The binder, an antibody Fv, covers a short loop and the neighbouring helices on a putative IS4/5-family transposase from Burkholderiaceae. The loop offers exposed backbone and charged side chains, while the helices present glutamines, tyrosines and arginines.

Target sequence: MIKIPLSDDAWMHVEHLFREPQSPRGRPRRAPREILDAILWIQQSGEKWHRLPASFPPQQTCYARYIAWRRSGALERAIELLGTRQCGDGRA

Starting design: VH: QVQLQQSGPRLVRPSQTLSLTCAISGDSISSSQNYWNWIRQSPSRGLEWLGYTYVGSSSKNDYAVSVKSRITVNPDTSRNQFTLQLNSVTPEDTALYYCARESIADGMDYWGQGTLVTVSS VL: QSALTQPASVSGSPGQSITISCTGTSSDIEDLDFVSWYQQHPDKAPKVLLYYVSERLSGVSSRFSGSKSGNTASLTISGLQAEDQADYHCSSYGSSNPLVFGGGTKLTVL

Folding the sequences together gives this model.
Amino acid sequence: MIKIPLSDDAWMHVEHLFREPQSPRGRPRRAPREILDAILWIQQSGEKWHRLPASFPPQQTCYARYIAWRRSGALERAIELLGTRQCGDGRA
Amino acid sequence: QVQLQQSGPRLVRPSQTLSLTCAISGDSISSSQNYWNWIRQSPSRGLEWLGYTYVGSSSKNDYAVSVKSRITVNPDTSRNQFTLQLNSVTPEDTALYYCARESIADGMDYWGQGTLVTVSS
Amino acid sequence: QSALTQPASVSGSPGQSITISCTGTSSDIEDLDFVSWYQQHPDKAPKVLLYYVSERLSGVSSRFSGSKSGNTASLTISGLQAEDQADYHCSSYGSSNPLVFGGGTKLTVL
């Protein structure tokens, strides 16, 4: 299980996968990180999108980004990196 | 090719338990991207969602309010299948029962062939 | 009594465009973009055509399109063909049950 919300260190390892052309240079956009938190929460909880907690970004926004990132392969790659890092970070 | 194959009895007596099985090929029940659903269809109520099981990094089941006190949906990861158990059936439970895969994003993209279950004495 | 209302039947001639509506309460449709559409031929299981209001499943003809306005979602079939004669069901996430189906619409191709 990937820890949610992502730590700063975890996010830094995957932020390059979610960089948008209009993002501030060299600084990760907070909205992509919070959206990834929401997607991971859906995938790990088994809940449907309409039950996404209100503390996350709006569900339509998160759903649209999920579709885009699934199609690009960014999401699968991020999950692989976060899974590898979680094993290396040491809680068995 | 994802395929869902249903099996189970077609006649059940009132007050007994209806049990159906959905065997999955071409996919894994343990996929974190899919929900495994039971739906039924009757002339009077049309399509009616009954419940799902989700087997991923965590497990979750959810059920329709109208049947929540009588229903169980169980995954069997070793056989790559899931079952419906509906207790205390009445003739109102007579319907065509379907299992279906639901993608987290894409709706119910694969359905079983359907099992017509009659509840009568 | 579904929270999603569809007309019981619609008809059209080959080559025409037809639209099937799916109407719910304001909270069911205006708050959620998770309307899906299913085609069901006689004695067969439903087959998903559209999800997320307007996204076509891979392999579904571009003759099928979806839209939403207010508390009503619509399925439009252009260039109507005899094989389009079937039942059509909409679904959405509901406030009472997590998933709700409409009552279904029988499409007749004349």
């Amino acid at each position: 299980m990937i820890k949610i919300p992502l730590s700063d260190d975890a996010w830094m390892h995957v932020e390059h996968l979610f960089r948008e052309p209009q993002s501030p240079r060299g600084r990760p956009r907070r909205a992509p990180r919070e959206i990834l938190d929401a997607i991971l929460w859906i995938q790990q909880s088994g809940e449907k999108w309409h039950r996404l907690p209100a503390s996350f970004p709006p569900q339509q926004t998160c759903y649209a980004r999920y579709i885009a990132w699934r199609r690009s392969g960014a999401l699968e790659r991020a999950i692989e990196l976060l899974g590898t890092r979680q094993c290396g970070d040491g809680r068995a | 090719q994802v395929q869902l194959q249903q099996s189970g009895p077609r006649l059940v007596r009132p007050s007994q338990t209806l049990s159906l099985t959905c065997a999955i090929s071409g996919d894994s029940i343990s996929s974190s991207q899919n929900y495994w659903n039971w739906i039924r269809q009757s002339p009077s109520r049309g399509l009616e969602w009954l419940g799902y099981t989700y087997v991923g990094s965590s497990s979750k089941n959810d059920y329709a309010v109208s049947v929540k006190s009588r229903i169980t949906v169980n995954p069997d990861t070793s056989r790559n299948q899931f079952t419906l158990q509906l207790n205390s059936v009445t003739p109102e439970d007579t319907a065509l029962y379907y299992c279906a895969r639901e993608s987290i994003a894409d709706g119910m993209d694969y359905w079983g062939q359907g099992t017509l279950v009659t509840v009568s004495s | 009594q579904s929270a999603l209302t569809q007309p019981a039947s619609v008809s059209g001639s080959p080559g025409q465009s037809i639209t099937i509506s799916c109407t719910g309460t304001s909270s069911d449709i205006e708050d959620l973009d998770f309307v899906s559409w299913y085609q069901q031929h006689p004695d067969k299981a439903p087959k998903v055509l559209l999800y997320y209001v307007s996204e076509r499943l891979s392999g579904v003809s571009s003759r099928f399109s979806g839209s939403k306005s207010g508390n009503t979602a619509s399925l439009t079939i252009s260039g109507l063909q005899a094989e389009d004669q079937a039942d059509y069901h909409c679904s959405s996430y509901g406030s009472s049950n997590p998933l709700v189906f409409g009552g279904g619409t029988k499409l007749t191709v004349l």

Nothing here is measured in a lab: every structure and outcome is computed. Numbering runs sequentially along each chain. Binder residues are marked heavy-chain or light-chain, and all others belong to the target. Each step is compared with the baseline, the best design so far.

## Step 1: heavy-chain 54 and 102

Phenylalanine in place of heavy-chain Tyr54, with arginine in place of heavy-chain Glu102, is predicted to weaken binding sharply. The tyrosine hydrogen-bonds to the Gln43 backbone, and the glutamate forms a salt bridge with Lys48. The variant cannot be placed reliably, plausibly because it loses a hydroxyl and brings like charges together.

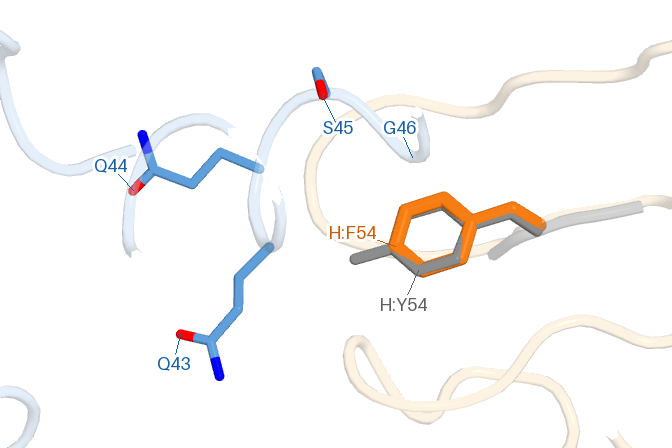
Phenylalanine in place of heavy-chain Tyr54, overlaid on the earlier pose, with the old side chain gray, the new one orange and target Gln43 to Gly46 blue. Dashes in these pictures mark polar contacts in a single prediction; the text counts only contacts that most of the models share.

## Step 2: heavy-chain 32, light-chain 57

Asparagine in place of heavy-chain Ser32 and glutamate in place of light-chain Leu57 are predicted to strengthen binding. The longer asparagine rests against Gln43, which serine only grazes, while light-chain 57 makes no lasting contact in either form. Heavy-chain Ile104 also reaches Ile42, and light-chain Pro98 meets Lys48. Both mutations enter the baseline.

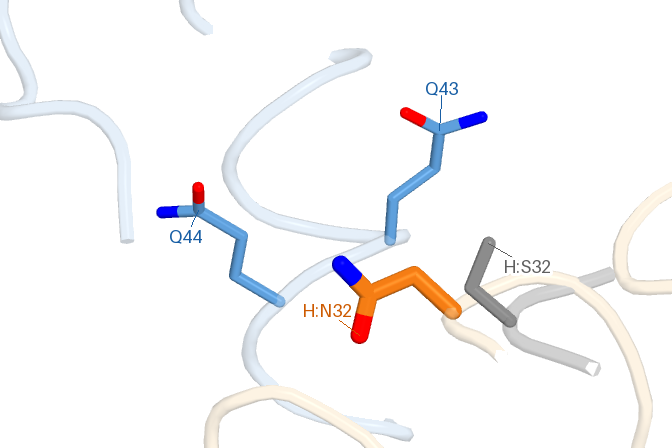
Asparagine in place of heavy-chain Ser32, beside target Gln43 and Gln44.

## Step 3: heavy-chain 54, light-chain 31

With leucine in place of heavy-chain Tyr54 and glutamine in place of light-chain Asp31, binding is predicted to weaken greatly. No dependable pose emerges. Leucine cannot reproduce the tyrosine's hydrogen bond to the Gln43 backbone or its flat face against Gly46, whereas the aspartate only brushes Gln59.

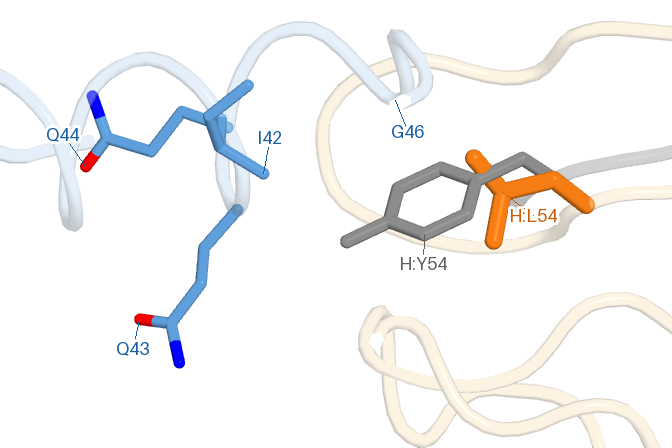
Leucine in place of heavy-chain Tyr54, near target Gln43 and Gly46.

## Step 4: heavy-chain 52, light-chain 34

Aspartate in place of heavy-chain Tyr52, alongside histidine in place of light-chain Phe34, is predicted to weaken binding. The aspartate gains a salt bridge with Lys48 but gives up the tyrosine's packing there and its bond to the Gly46 backbone. The histidine stays against Trp49 and Tyr63 and hydrogen-bonds to Gln59. The new polar contacts apparently do not repay the losses.

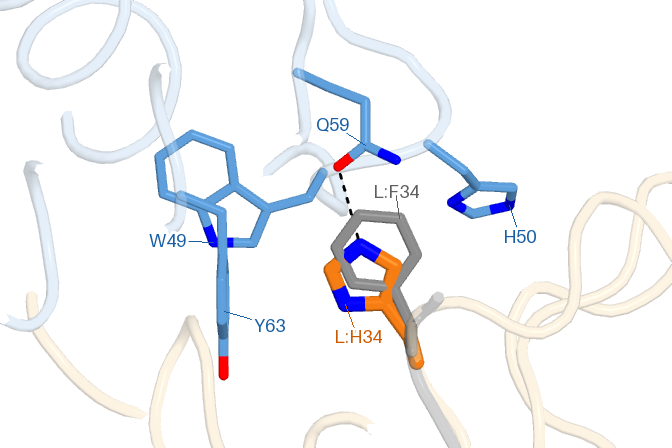
Histidine in place of light-chain Phe34, among target Trp49, Gln59 and Tyr63.

## Step 5: light-chain 34 and 51

This step puts leucine in place of light-chain Phe34 and isoleucine in place of light-chain Tyr51, and is predicted to weaken binding. The binder docks differently. Where phenylalanine covers Trp49, Gln59 and Tyr63, leucine meets Tyr63, Ala64 and Ile67. The isoleucine lacks the tyrosine's hydrogen bond to Arg71 and merely skims Arg27.

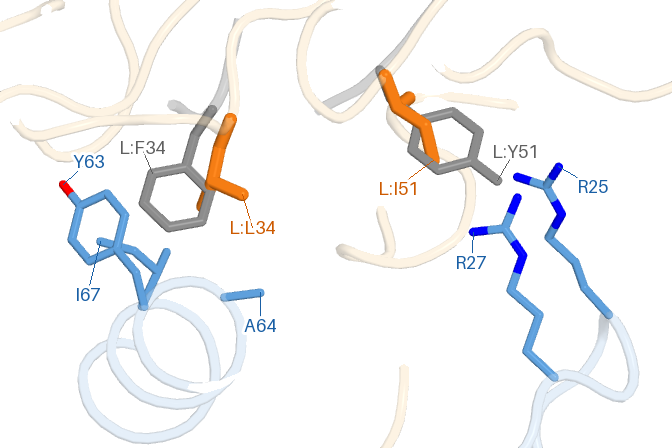
Leucine and isoleucine in place of light-chain Phe34 and Tyr51, near target Arg27, Tyr63 and Ile67, with the old binder overlaid on the new pose.

## Step 6: heavy-chain 102, light-chain 52

Arginine in place of heavy-chain Glu102 and threonine in place of light-chain Tyr52 are predicted to weaken binding severely. The pose becomes uncertain. The tyrosine lies against Tyr63 and bonds to the Gln60 backbone, probably beyond threonine's reach. Charge reversal beside Lys48 is again a suspect, though it is not tested alone.

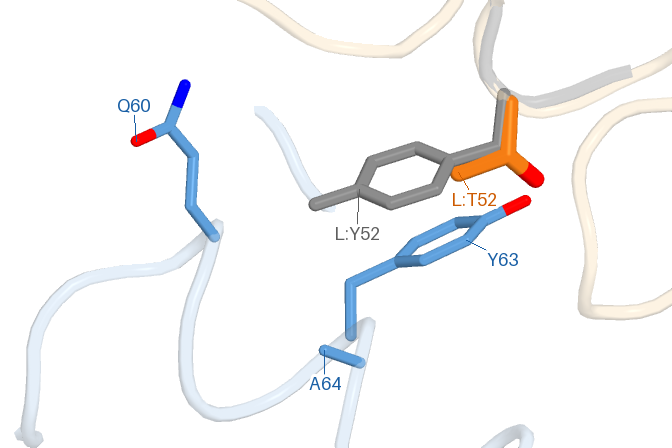
Threonine in place of light-chain Tyr52, overlaid on the earlier pose near target Gln60 and Tyr63.

## Step 7: light-chain 32

Histidine in place of light-chain Leu32 is predicted to strengthen binding. Leucine has no stable partner, but the histidine ring settles against His50, and the light-chain Ser96 backbone gains a hydrogen bond to Arg51. This wider hold on the loop seems to outweigh the packing lost between heavy-chain Asn32 and Gln43, and between light-chain Phe34 and Gln59. The histidine is carried forward.

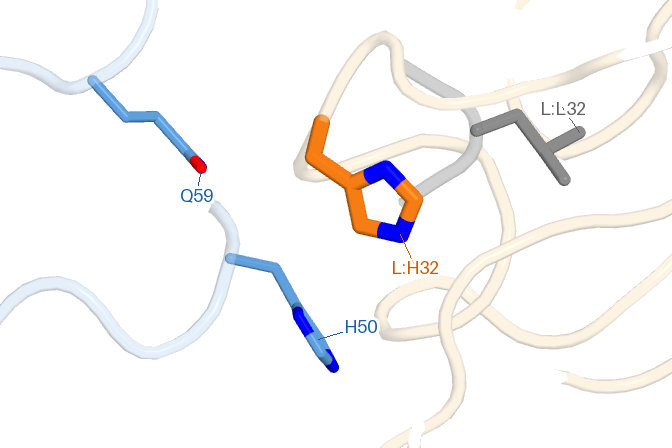
Histidine in place of light-chain Leu32, near target His50 and Gln59, with the old binder overlaid on the new pose.

## Step 8: light-chain 52 and 93

Together, methionine in place of light-chain Tyr52 and leucine in place of light-chain Tyr93 are predicted to weaken binding markedly. Methionine preserves the contact with Tyr63. Leucine keeps His50 but loses Lys48, which also parts from light-chain Pro98. The broad tyrosine ring may be better at spanning both loop residues.

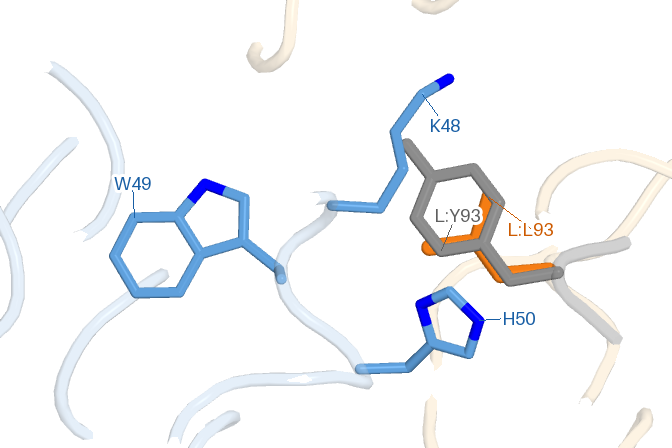
Leucine in place of light-chain Tyr93, beside target Lys48, Trp49 and His50.

## Step 9: heavy-chain 54

Glycine in place of heavy-chain Tyr54 is predicted to weaken binding. The hydrogen bond to the Gln43 backbone disappears, along with the packing against Gln43 and Gly46, and heavy-chain Ile104 also loses Gln43. As a lone mutation, this indicates that the side chain contributes to the modelled interface.

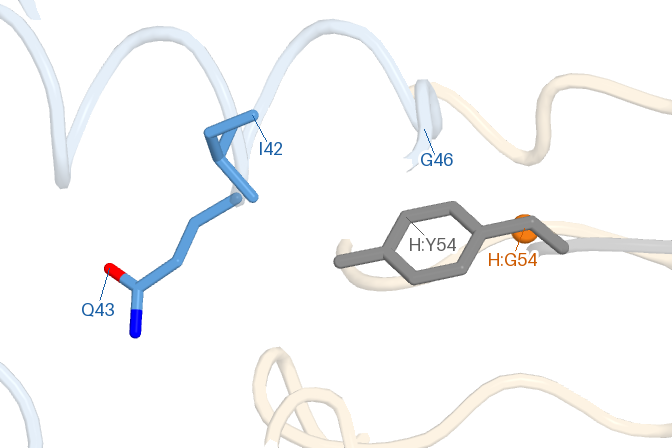
Glycine in place of heavy-chain Tyr54, near target Ile42, Gln43 and Gly46.

## Step 10: heavy-chain 60 and 106

With valine in place of heavy-chain Lys60 and serine in place of heavy-chain Asp106, predicted binding weakens drastically. The original residues form salt bridges with Glu47 and Arg70, respectively. Neither neutral replacement can do so, and the variant has no trustworthy pose. Which loss matters more is unresolved.

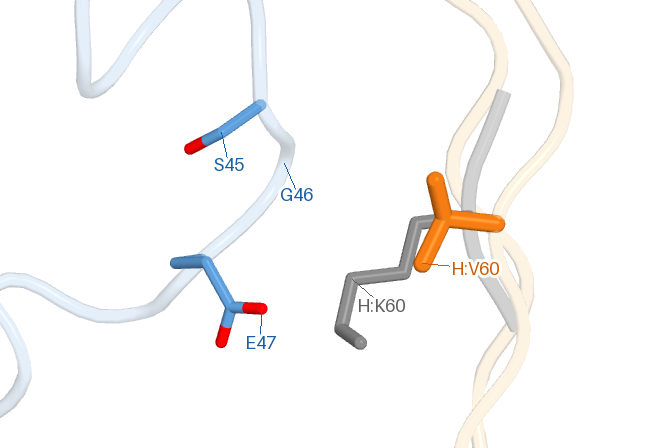
Valine in place of heavy-chain Lys60, overlaid on the earlier pose near target Gly46 and Glu47.

## Step 11: heavy-chain 35 and 54, light-chain 98

Tryptophan in place of heavy-chain Tyr35, phenylalanine in place of heavy-chain Tyr54 and methionine in place of light-chain Pro98 are predicted to weaken binding greatly. Tryptophan still covers Gly46 to Lys48, but bonds to the backbone of Gly46 instead of Glu47. Phenylalanine loses Gln43, and methionine leaves Lys48. Heavy-chain Tyr52 also loses its bond to Gly46, and heavy-chain Asp62 its salt bridge with Arg51, suggesting a disturbed fit along the loop.

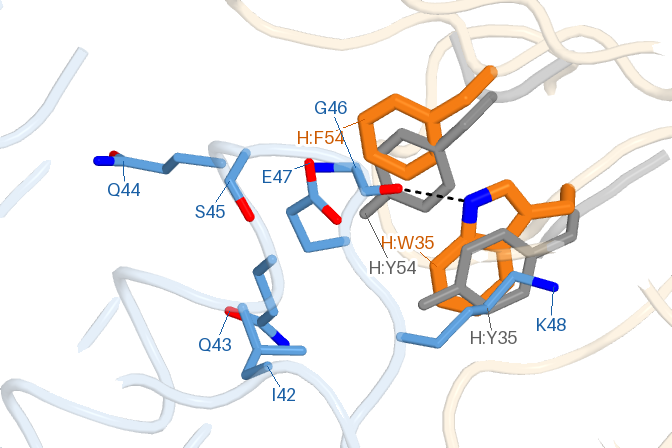
Tryptophan and phenylalanine in place of heavy-chain Tyr35 and Tyr54, along target Ile42 to Lys48.

## Step 12: light-chain 98

On its own, histidine in place of light-chain Pro98 is predicted to weaken binding sharply. Proline sits against Lys48, while histidine finds no consistent partner. Some contacts form elsewhere, but heavy-chain Tyr35 loses its packing with Glu47, and heavy-chain Asp62 its pairing with Arg51. Proline's rigidity may help hold this region in shape.

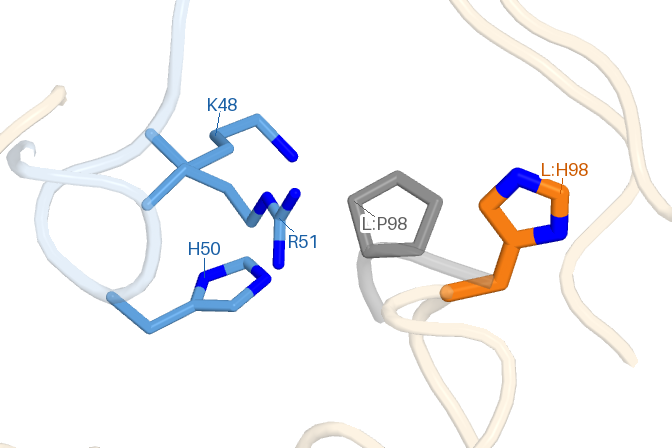
Histidine in place of light-chain Pro98, near target Lys48, His50 and Arg51.

## Step 13: heavy-chain 35, light-chain 31 and 51

Phenylalanine goes in place of heavy-chain Tyr35, serine in place of light-chain Asp31 and proline in place of light-chain Tyr51. The combination is predicted to weaken binding severely. The pose shifts, and phenylalanine, lacking the hydroxyl that bonds to the Glu47 backbone, lands on Ala68 and Arg71. Both light-chain positions lose their faint contacts, and proline might also strain the framework.

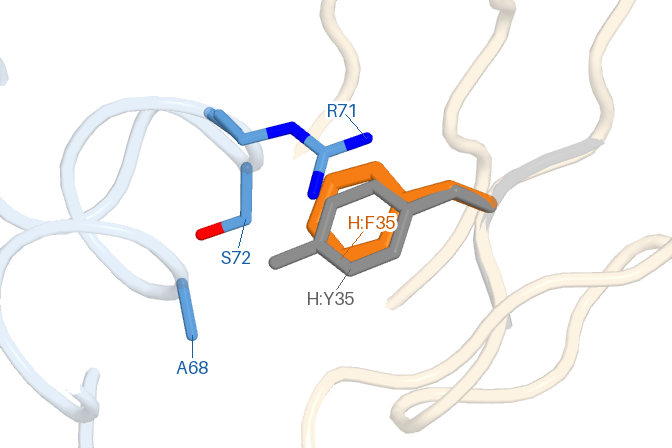
Phenylalanine in place of heavy-chain Tyr35, near target Ala68 and Arg71, with the old binder overlaid on the new pose.

## Step 14: heavy-chain 54 and 106, light-chain 30

Histidine in place of heavy-chain Tyr54, tyrosine in place of heavy-chain Asp106 and glycine in place of light-chain Glu30 are predicted to strengthen binding. Histidine, another polar ring, retains the Gln43 backbone bond and the Gly46 contact. The new tyrosine trades the Arg70 salt bridge for glancing contacts, and light-chain 30 stays off the target.

Nearby, heavy-chain Asn32 regains Gln43, and heavy-chain Gln33 hydrogen-bonds to Gln43 and Tyr66. These gains may offset the packing lost by heavy-chain Ala105 with Tyr63 and by light-chain Pro98 with Lys48. No single mutation can be credited, and all three join the baseline.

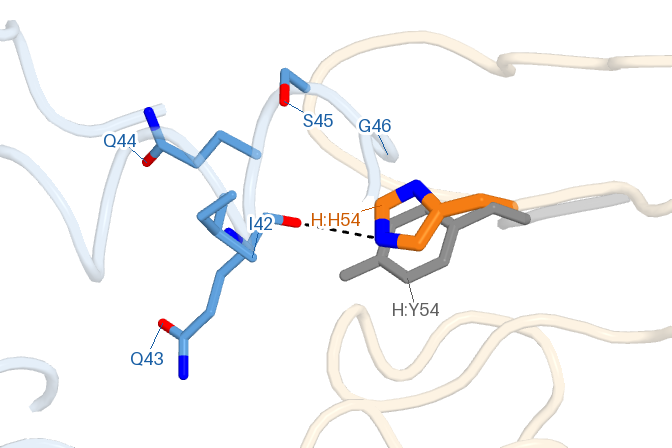
Histidine in place of heavy-chain Tyr54, along target Ile42 to Gly46.

## Step 15: light-chain 34 and 93

Arginine in place of light-chain Phe34, paired with histidine in place of light-chain Tyr93, is predicted to weaken binding drastically. In the baseline, phenylalanine lies against Trp49 and Tyr63, and tyrosine against Lys48 and His50. The variant's placement is uncertain, perhaps because more polar side chains suit this largely aromatic patch poorly.

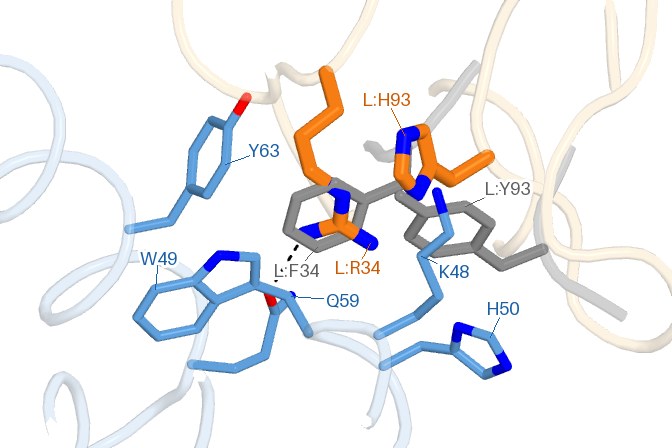
Arginine and histidine in place of light-chain Phe34 and Tyr93, near target Lys48, Trp49, His50 and Tyr63.

## Step 16: heavy-chain 52

With isoleucine in place of heavy-chain Tyr52, binding is predicted to weaken greatly. This mutation alone leaves no reliable pose. Tyrosine both bonds to the Gly46 backbone and lies along Lys48, a double role that neither isoleucine nor the aspartate of step 4 seems able to fill.

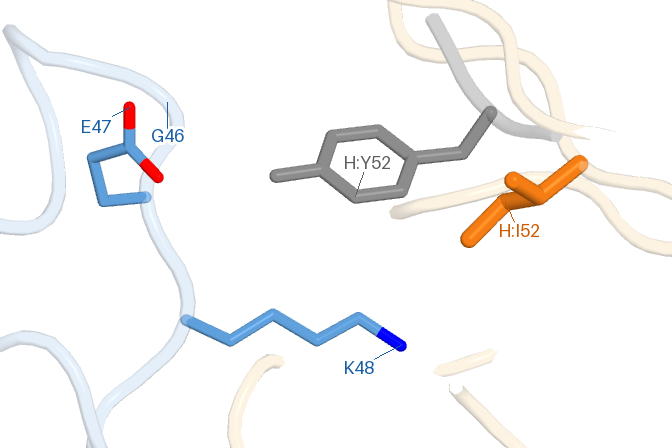
Isoleucine in place of heavy-chain Tyr52, near target Gly46, Glu47 and Lys48.

## Step 17: light-chain 31

Glutamine in place of light-chain Asp31 is predicted to leave binding essentially unchanged, so the baseline stands. Aspartate grazes Gln59 and Gln60, and glutamine only Gln59, while light-chain Pro98 regains Lys48. This tolerance points to the heavy-chain leucine as the likelier cause in step 3, although the baseline differs.

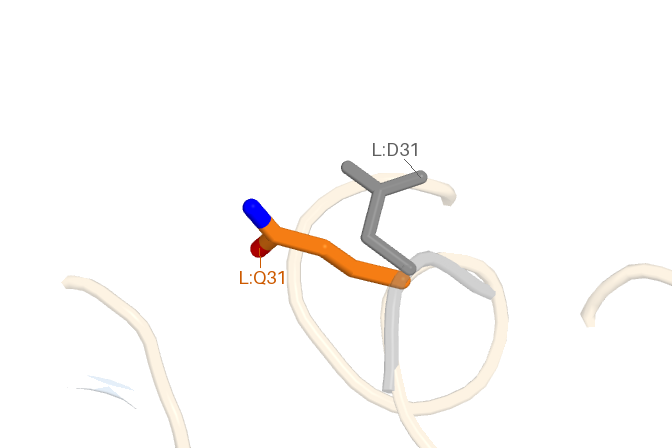
Glutamine in place of light-chain Asp31, with no target residue close enough to draw.

## Step 18: heavy-chain 52 and 57, light-chain 33

Arginine in place of heavy-chain Tyr52, methionine in place of heavy-chain Ser57 and phenylalanine in place of light-chain Asp33 are predicted to weaken binding sharply. No credible pose results. The small serine touches Met1 and pairs backbone to backbone with Gln44, while the aspartate only skims Gln60. Methionine may crowd that close approach, and arginine would replace the tyrosine's ring with positive charge beside Lys48.

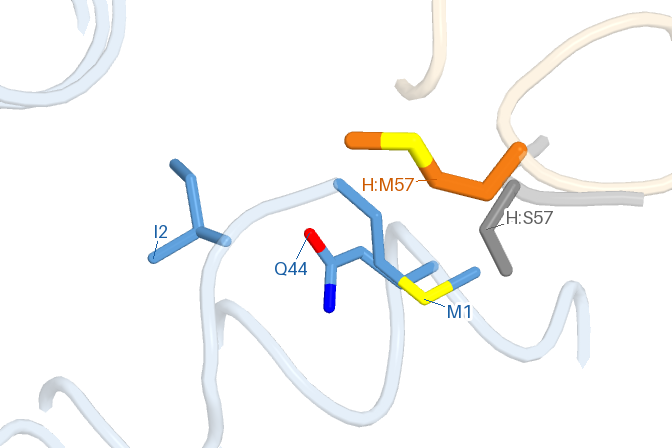
Methionine in place of heavy-chain Ser57, near target Met1, Ile2 and Gln44.

## The resulting design

The best design is the baseline from step 14, predicted to bind far more strongly than the start. It carries heavy-chain Asn32, His54 and Tyr106, and light-chain Gly30, His32 and Glu57.

Final design: VH: QVQLQQSGPRLVRPSQTLSLTCAISGDSISSNQNYWNWIRQSPSRGLEWLGYTHVGSSSKNDYAVSVKSRITVNPDTSRNQFTLQLNSVTPEDTALYYCARESIAYGMDYWGQGTLVTVSS VL: QSALTQPASVSGSPGQSITISCTGTSSDIGDHDFVSWYQQHPDKAPKVLLYYVSERESGVSSRFSGSKSGNTASLTISGLQAEDQADYHCSSYGSSNPLVFGGGTKLTVL

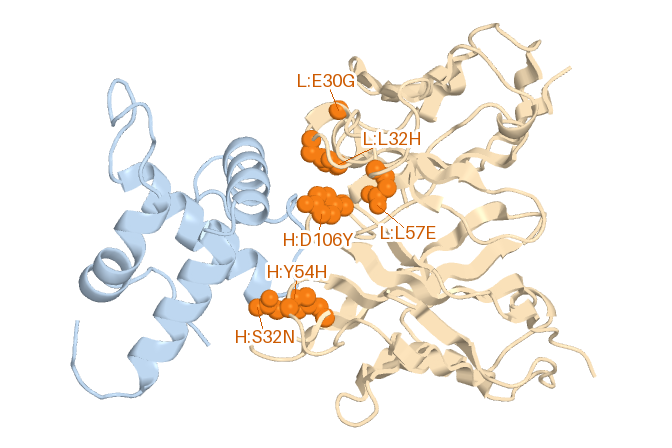
The whole final complex, with the target pale blue, the binder pale orange and side chains that differ from the start as orange spheres.

## What this target wants

The predictions favor rings that can hydrogen-bond to the target's exposed backbone: heavy-chain Tyr35 to Glu47, heavy-chain Tyr52 to Gly46, and histidine or tyrosine at heavy-chain 54 to Gln43. Around them, the favored designs keep complementary charges, with heavy-chain Lys60, Glu102 and Asp62 facing target Glu47, Lys48 and Arg51, respectively.

Across Trp49, His50, Tyr63 and Tyr66, the predictions favor hydrophobic heavy-chain Ile104 and the rings of light-chain His32, Phe34, Tyr52 and Tyr93. Amide side chains at heavy-chain 32 and 33 appear to suit Gln43, and proline is preferred at light-chain 98. Light-chain 31 accepts glutamine, and the salt bridge to Arg70 appears dispensable.

The predictions argue against stripping the rings or their hydrogen-bonding groups from heavy-chain 35, 52 and 54, and against enlarging light-chain 98. On the evidence of combined mutations only, they also discourage arginine beside Lys48 and non-aromatic replacements for the light-chain rings.